Changes to a minibinder against RsbS

The target is the antagonist protein RsbS: MRIPILKLQNYLLISIQVELDDKTAIQFQEDLLNQIYKSGAKGVVIDLTSVDIIDSFIAKVLGDVVTMSDLMGAKVVLTGIQPAVAMTLIELGIHMQDVQTALNLEQGLIKLRQELEG

The starting binder: MSLEEFIENFSKGFRKLIEFIKEIVKENPGLSKSETRRLAGKGFSSFFSFFRKKLKKVEEEEKKKEKKN

Here is the predicted structure of the unmutated complex.
Amino acid sequence: MRIPILKLQNYLLISIQVELDDKTAIQFQEDLLNQIYKSGAKGVVIDLTSVDIIDSFIAKVLGDVVTMSDLMGAKVVLTGIQPAVAMTLIELGIHMQDVQTALNLEQGLIKLRQELEG
Amino acid sequence: MSLEEFIENFSKGFRKLIEFIKEIVKENPGLSKSETRRLAGKGFSSFFSFFRKKLKKVEEEEKKKEKKN
Repeated sequence: MRIPILKLQNYLLISIQVELDDKTAIQFQEDLLNQIYKSGAKGVVIDLTSVDIIDSFIAKVLGDVVTMSDLMGAKVVLTGIQPAVAMTLIELGIHMQDVQTALNLEQGLIKLRQELEG
Repeated sequence: MSLEEFIENFSKGFRKLIEFIKEIVKENPGLSKSETRRLAGKGFSSFFSFFRKKLKKVEEEEKKKEKKN
């Protein structure tokens, strides 16, 4: 199962609507990083509104994606983070101050436009 | 190796790759954004090529164990 990545100009938009297992998360990491590298995307919005819980590996994948994307010049905004998911990210040492967040996809895209164009 | 061992090695390996790239960027302040992007891109591409082959072997071994029963 693959997570769809929508390209919109210099942005990539992802809404995670499928069950995340380890294999799907690895495939998502590879697909997203390849798309950033190939397209030169400047911003990425990952919407987690439909994600109630994550395990330690999925949390690490998300953190690693954010960091590697930044090294390639793409800013990542995580949106729709529910309290349980936020707690897992914090417990695993992913610094929320280093990770941009927003309420939803629309606000995430607005935030990216302000940073990249403002 | 088991799928669990693969996942652990993958996770640790990718984090080491990130730290390696960060160290190169820190020690080379003259690198352009374009050069940093290429370094990162080549790095993760090689990483996934290596681990994709390992994952296929892990999946093949699991299928063989299922057929022996």

All structures and binding outcomes here are computed predictions, not measurements.

1. The first candidate was S11->P/F44->A. Predicted call: enhanced binding, making it the incumbent. In binder helix 1, proline kept serine's contact with target F57 and added K60. In helix 2, alanine gave up phenylalanine's contacts with target L33, N34, Y37 and M68, only grazing M72, while binder F51 gained target I26. The helices may have settled differently, but neither change could be credited alone.

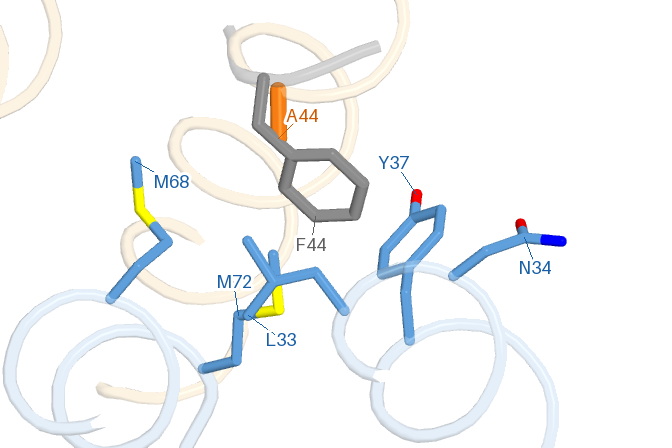
F44->A by target L33, N34, Y37, M68 and M72, with the old side chain gray, the new orange and target residues blue. These views use one predicted model apiece and draw its polar contacts as dashes; the text goes by what most predictions agree on, which may be fewer bonds.

2. The F14->V form performed far worse than the incumbent in the prediction. The helix 1 phenylalanine had lain against target Q29, L33, D64 and M68, and with valine no reliable pose emerged. A short, branched side chain probably could not span that patch.

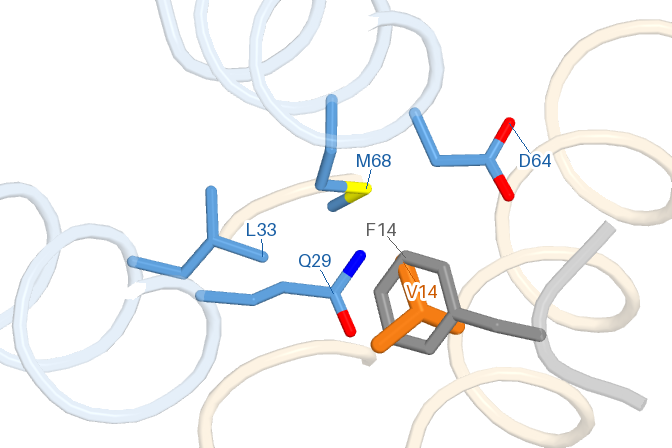
F14->V with target Q29, L33, D64 and M68.

3. Given P11->I, predicted binding dropped sharply. Isoleucine kept target F57 but traded K60 for V61, and binder I7 and F51 lost target K23 and I26, respectively. The extra hydrophobic bulk seemed to disturb the seating of both helices.

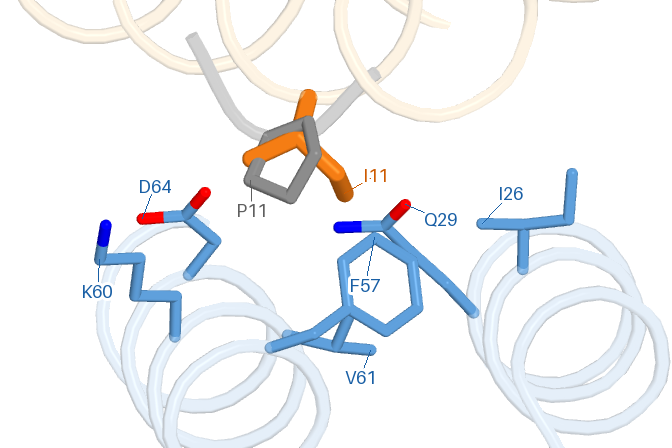
P11->I among target I26, Q29, F57, K60, V61 and D64.

4. Next came L3->R, predicted to reduce binding. Near the start of helix 1, leucine had brushed target K23; arginine brushed D22 without forming a salt bridge. Binder F10 lost target Q29 and binder A40 lost L71, so small rearrangements may have outweighed any charge attraction.

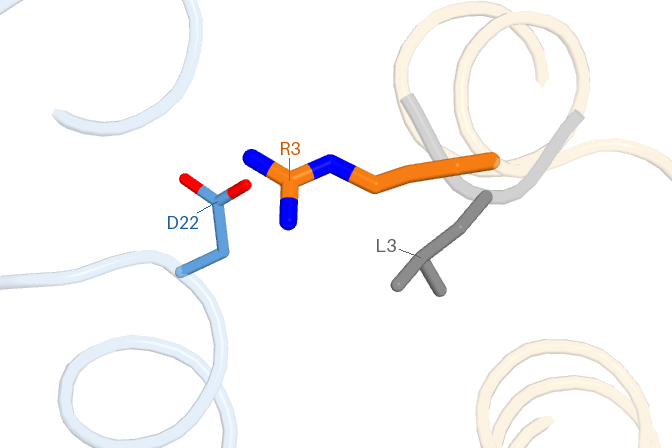
L3->R near target D22, with the old binder laid onto the new pose.

5. The L3->F/A40->L candidate was predicted to fall far short of the incumbent. No dependable pose remained. Binder L3 had been marginal, whereas A40 in helix 2 sat against target L71, making crowding by leucine a plausible but untested cause.

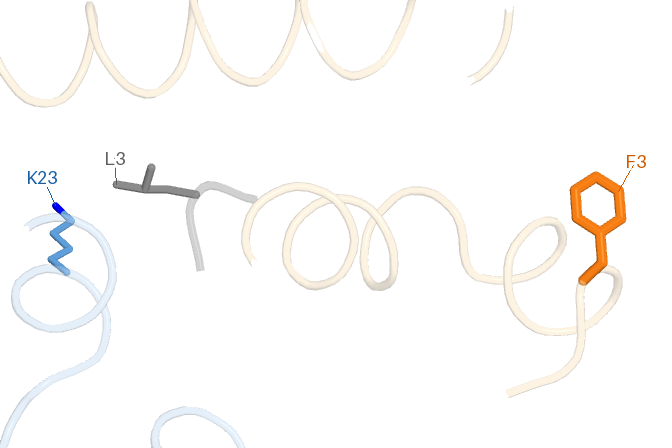
L3->F near target K23, with the variant laid onto the earlier pose.

6. With R15->E/I18->V, both in helix 1, modelled binding fell. Arginine's salt bridge to target D64 gave way to a glutamate only skimming K60 and D64. Valine kept isoleucine's contacts with target D64 and T67 and added M68. An acid beside D64 may have been unfavorable, though the changes were not separated.

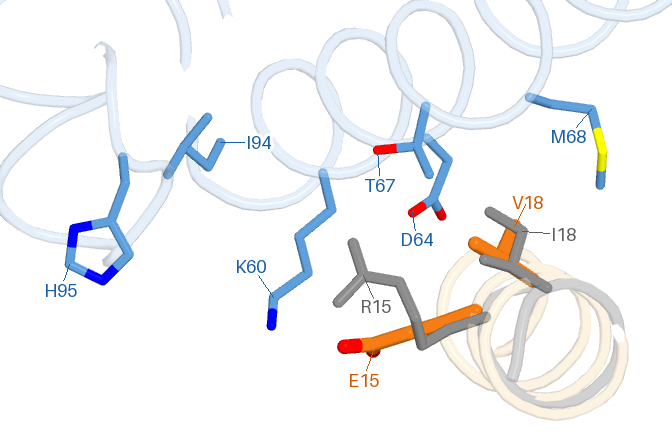
R15->E/I18->V with target K60, D64, T67, M68, I94 and H95.

7. For R37->W, the predicted call was greatly reduced binding. The helix 2 arginine had hydrogen-bonded to the backbone of target Y37 and rested against that residue and M72. Tryptophan gave no reliable pose, presumably because its rigid rings could not reproduce arginine's reach and polar tip.

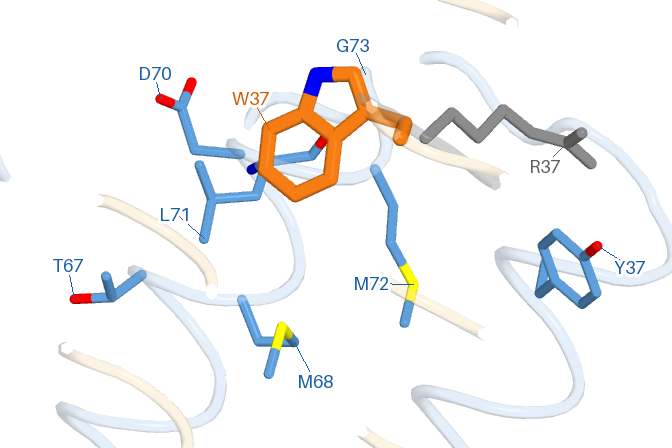
R37->W near target Y37, T67, M68, D70, L71, M72 and G73, with the variant laid onto the earlier pose.

8. The I7->L/P11->S form did worse than the incumbent in the model. Leucine, in helix 1, kept target F57 but exchanged K23 for D22, and serine lost K60. Binder R52 also lost its hydrogen bond to target Q27, suggesting that the pair's effect reached helix 2.

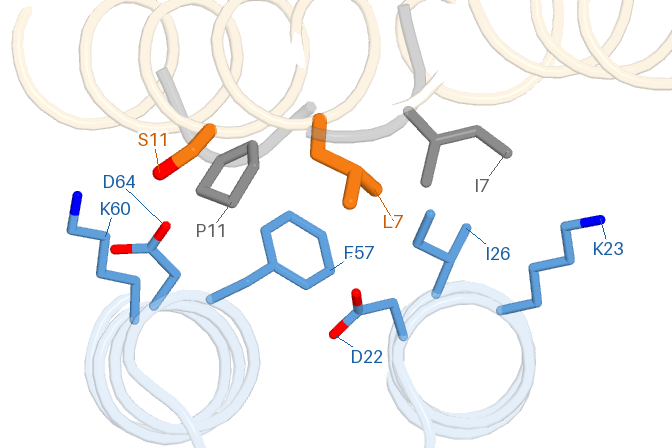
I7->L/P11->S with target D22, K23, I26, F57, K60 and D64.

9. With T36->S, expected binding declined. Either side chain at this helix 2 position only grazed target L71, and binder F10 even gained target V61. The contacts did not explain the loss.

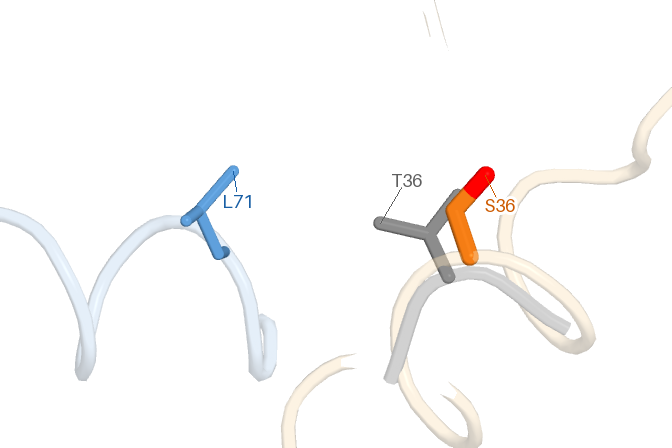
T36->S beside target L71.

10. A40->R/F48->N was predicted to weaken binding severely. Binder A40 had contacted target L71, and F48, further along helix 2, had covered Q29 and E30; the candidate had no trustworthy pose. Either a long, charged residue in a tight spot or the loss of an aromatic face could have been responsible.

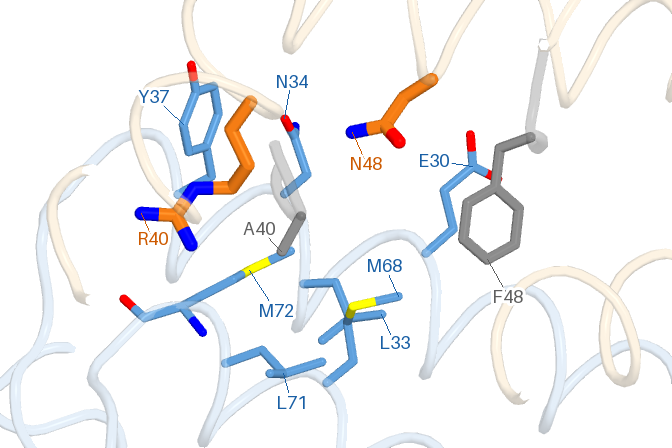
A40->R/F48->N near target E30, L33, N34, Y37, M68, L71 and M72, with the variant laid onto the earlier pose.

11. The P11->N form came out far below the incumbent in predicted binding. Asparagine held target F57 but not K60, and the binder's I7, F51 and R52 lost target K23, I26 and Q27, respectively. Since a polar residue fared as poorly as isoleucine, proline's shape or backbone constraint seemed more important than hydrophobicity.

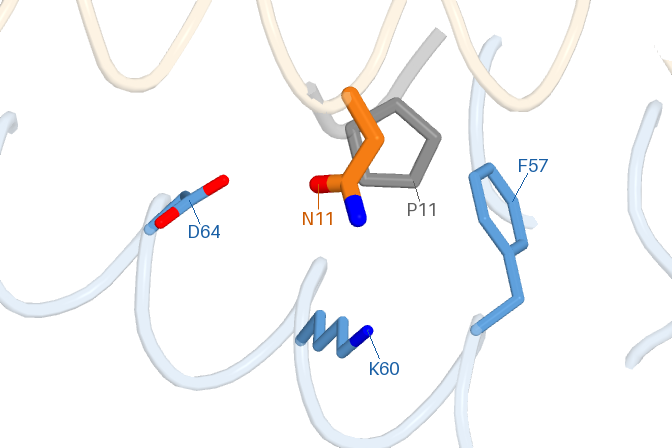
P11->N with target F57, K60 and D64.

12. Given F48->Y/E59->N, computed binding fell steeply. Binder F48 had lain over target Q29 and E30, while E59, late in helix 2, had just reached K23. No convincing pose was found. Tyrosine's hydroxyl may have fitted poorly, but removing an acid near the target lysine could also have mattered.

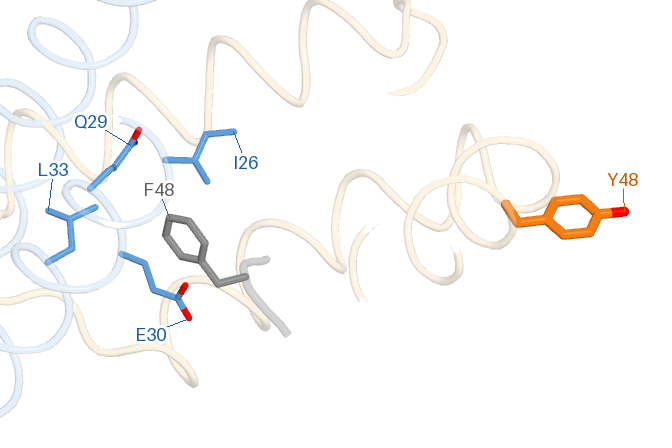
F48->Y near target I26, Q29, E30 and L33, with the variant laid onto the earlier pose.

13. For K12->E, the prediction was enhanced binding, and it became the incumbent. Neither residue at this helix 1 position made steady contact with the target, so the contacts offered no explanation. Reversing a charge on a lysine-rich binder might have helped its helix or its longer-range electrostatics.

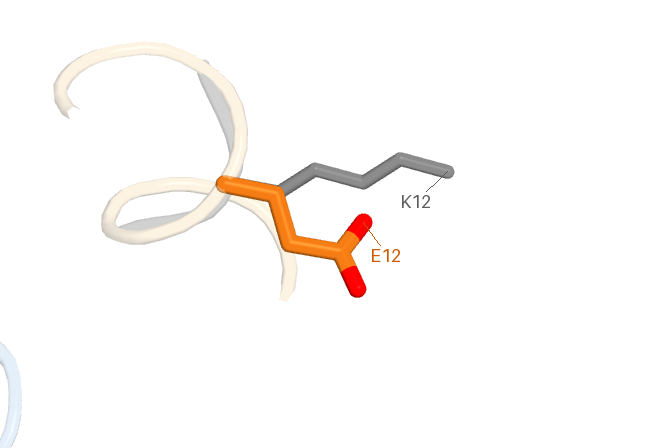
K12->E, with no target residue close enough to draw.

14. The F14->N/G41->A form was modelled as far worse than the incumbent. It had no reliable pose. Asparagine removed the ring that met target Q29, L33, D64 and M68, and alanine added a methyl where helix 2 skimmed target Y37 and M72. The valine result suggested that losing the ring could suffice.

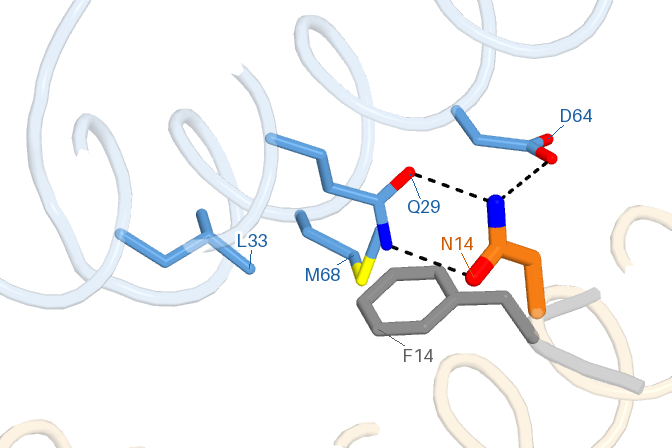
F14->N with target Q29, L33, D64 and M68.

15. With F10->Y/K22->E in helix 1, predicted binding dropped a long way. Phenylalanine had nestled among target I26, Q29, F57 and V61, while lysine had only brushed T67. Neither replacement made steady contact, the pose shifted, and binder R37 lost its hydrogen bond to the target backbone. A hydroxyl in that largely nonpolar site was the likelier culprit, though it was not tested alone.

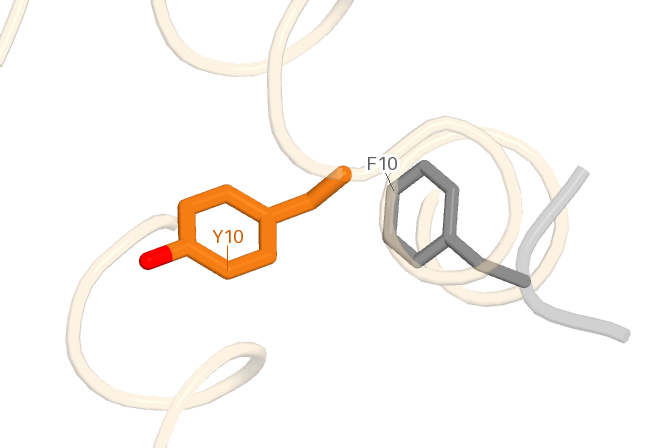
F10->Y, with the old binder laid onto the new pose and no target residue close enough to draw.

16. R15->S/K68->A was predicted to leave binding about the same, and the incumbent stayed. Binder R15 now only grazed target K60 and D64, and serine hydrogen-bonded to D64. Position 68, at the end of helix 2, had no steady contact either way. A positive charge at binder position 15 therefore appeared dispensable.

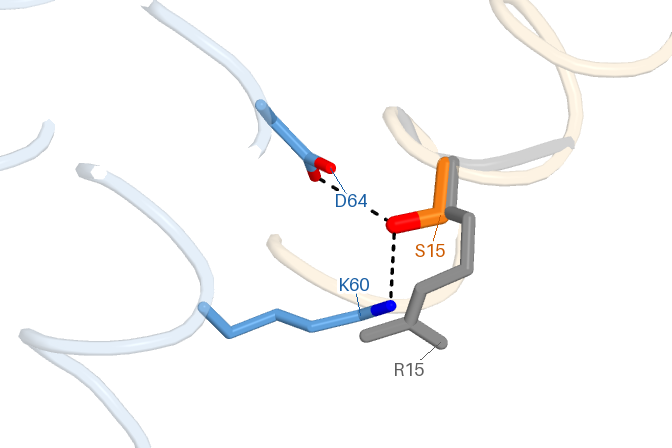
R15->S with target K60 and D64.

17. The F14->Y/G41->M form performed far below the incumbent in the prediction. No credible pose survived. Tyrosine added a hydroxyl to the ring facing target Q29, L33, D64 and M68, and methionine added bulk where glycine had approached target Y37 and M72. Either could have obstructed the fit.

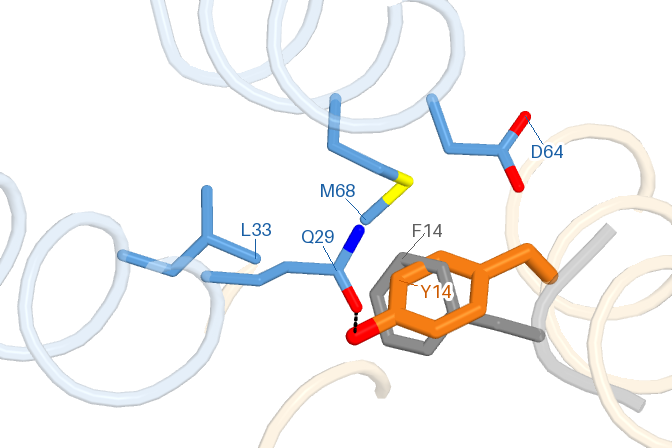
F14->Y with target Q29, L33, D64 and M68.

18. Given P11->S alone, modelled binding fell heavily. Serine kept target F57 but lost K60, and binder I7 and F51 again lost target K23 and I26. This reversion isolated the proline's value in the incumbent and supported the idea that it set how the helices met the target.

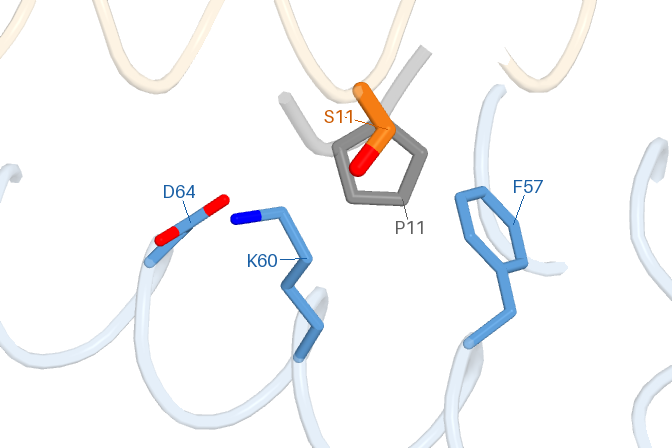
P11->S with target F57, K60 and D64.

19. For E8->D/E59->P, the predicted call was much weaker binding. In helix 1, glutamate had brushed target F57, whereas aspartate lay near the like charge of target D22. Proline removed binder E59's salt bridge to target K23 and may have disrupted helix 2. Their shares of the loss were unresolved.

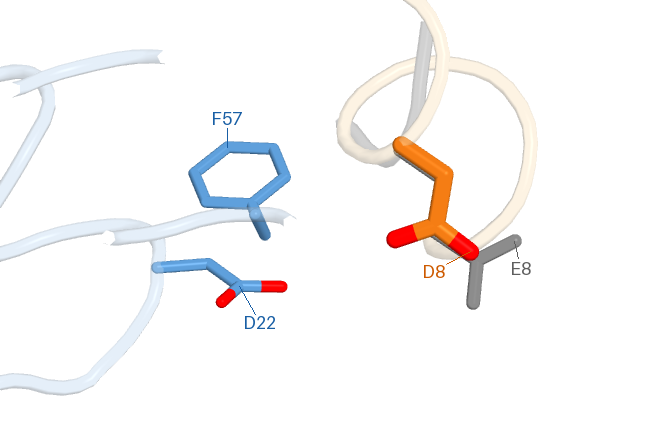
E8->D with target D22 and F57.

The best design was candidate 13, carrying S11->P/K12->E/F44->A and predicted to bind far better than the start, with a confidently modelled interface: MSLEEFIENFPEGFRKLIEFIKEIVKENPGLSKSETRRLAGKGASSFFSFFRKKLKKVEEEEKKKEKKN

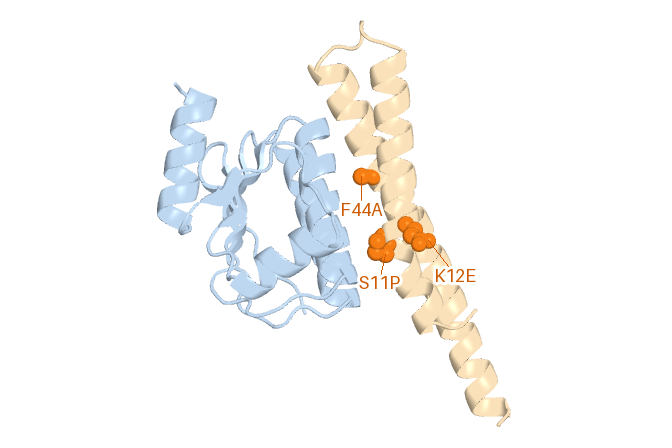
The final complex, with the target pale blue, the binder pale orange and side chains that differ from the start as orange spheres.

The predictions favored a nonpolar face on binder helix 1: I7 against target K23 and F57, F10 among I26, Q29, F57 and V61, and F14 across Q29, L33, D64 and M68. Binder L17, I18 and I21 extended it over target D64, T67 and M68. At binder position 11, against target F57 and K60, proline far outperformed isoleucine, asparagine and serine. Glutamate was preferred to lysine at 12, for reasons the contacts left open.

On binder helix 2, they favored R37 bonded to the backbone of target Y37, a small A40 against target L71 and M72, and phenylalanines at 48 and 51 over target Q29, E30 and I26. Binder R52 paired with target Q27 and E30, and binder E59 with target K23. Alanine at 44 was compatible with this fit but never tested alone.

The predictions argued against shrinking binder F14, replacing P11 or R37, and the peripheral changes L3->R and T36->S. Less certainly, since these came only in pairs, they disfavored tyrosine at binder positions 10, 14 or 48, larger residues at 40 or 41, and losing the acid at 59.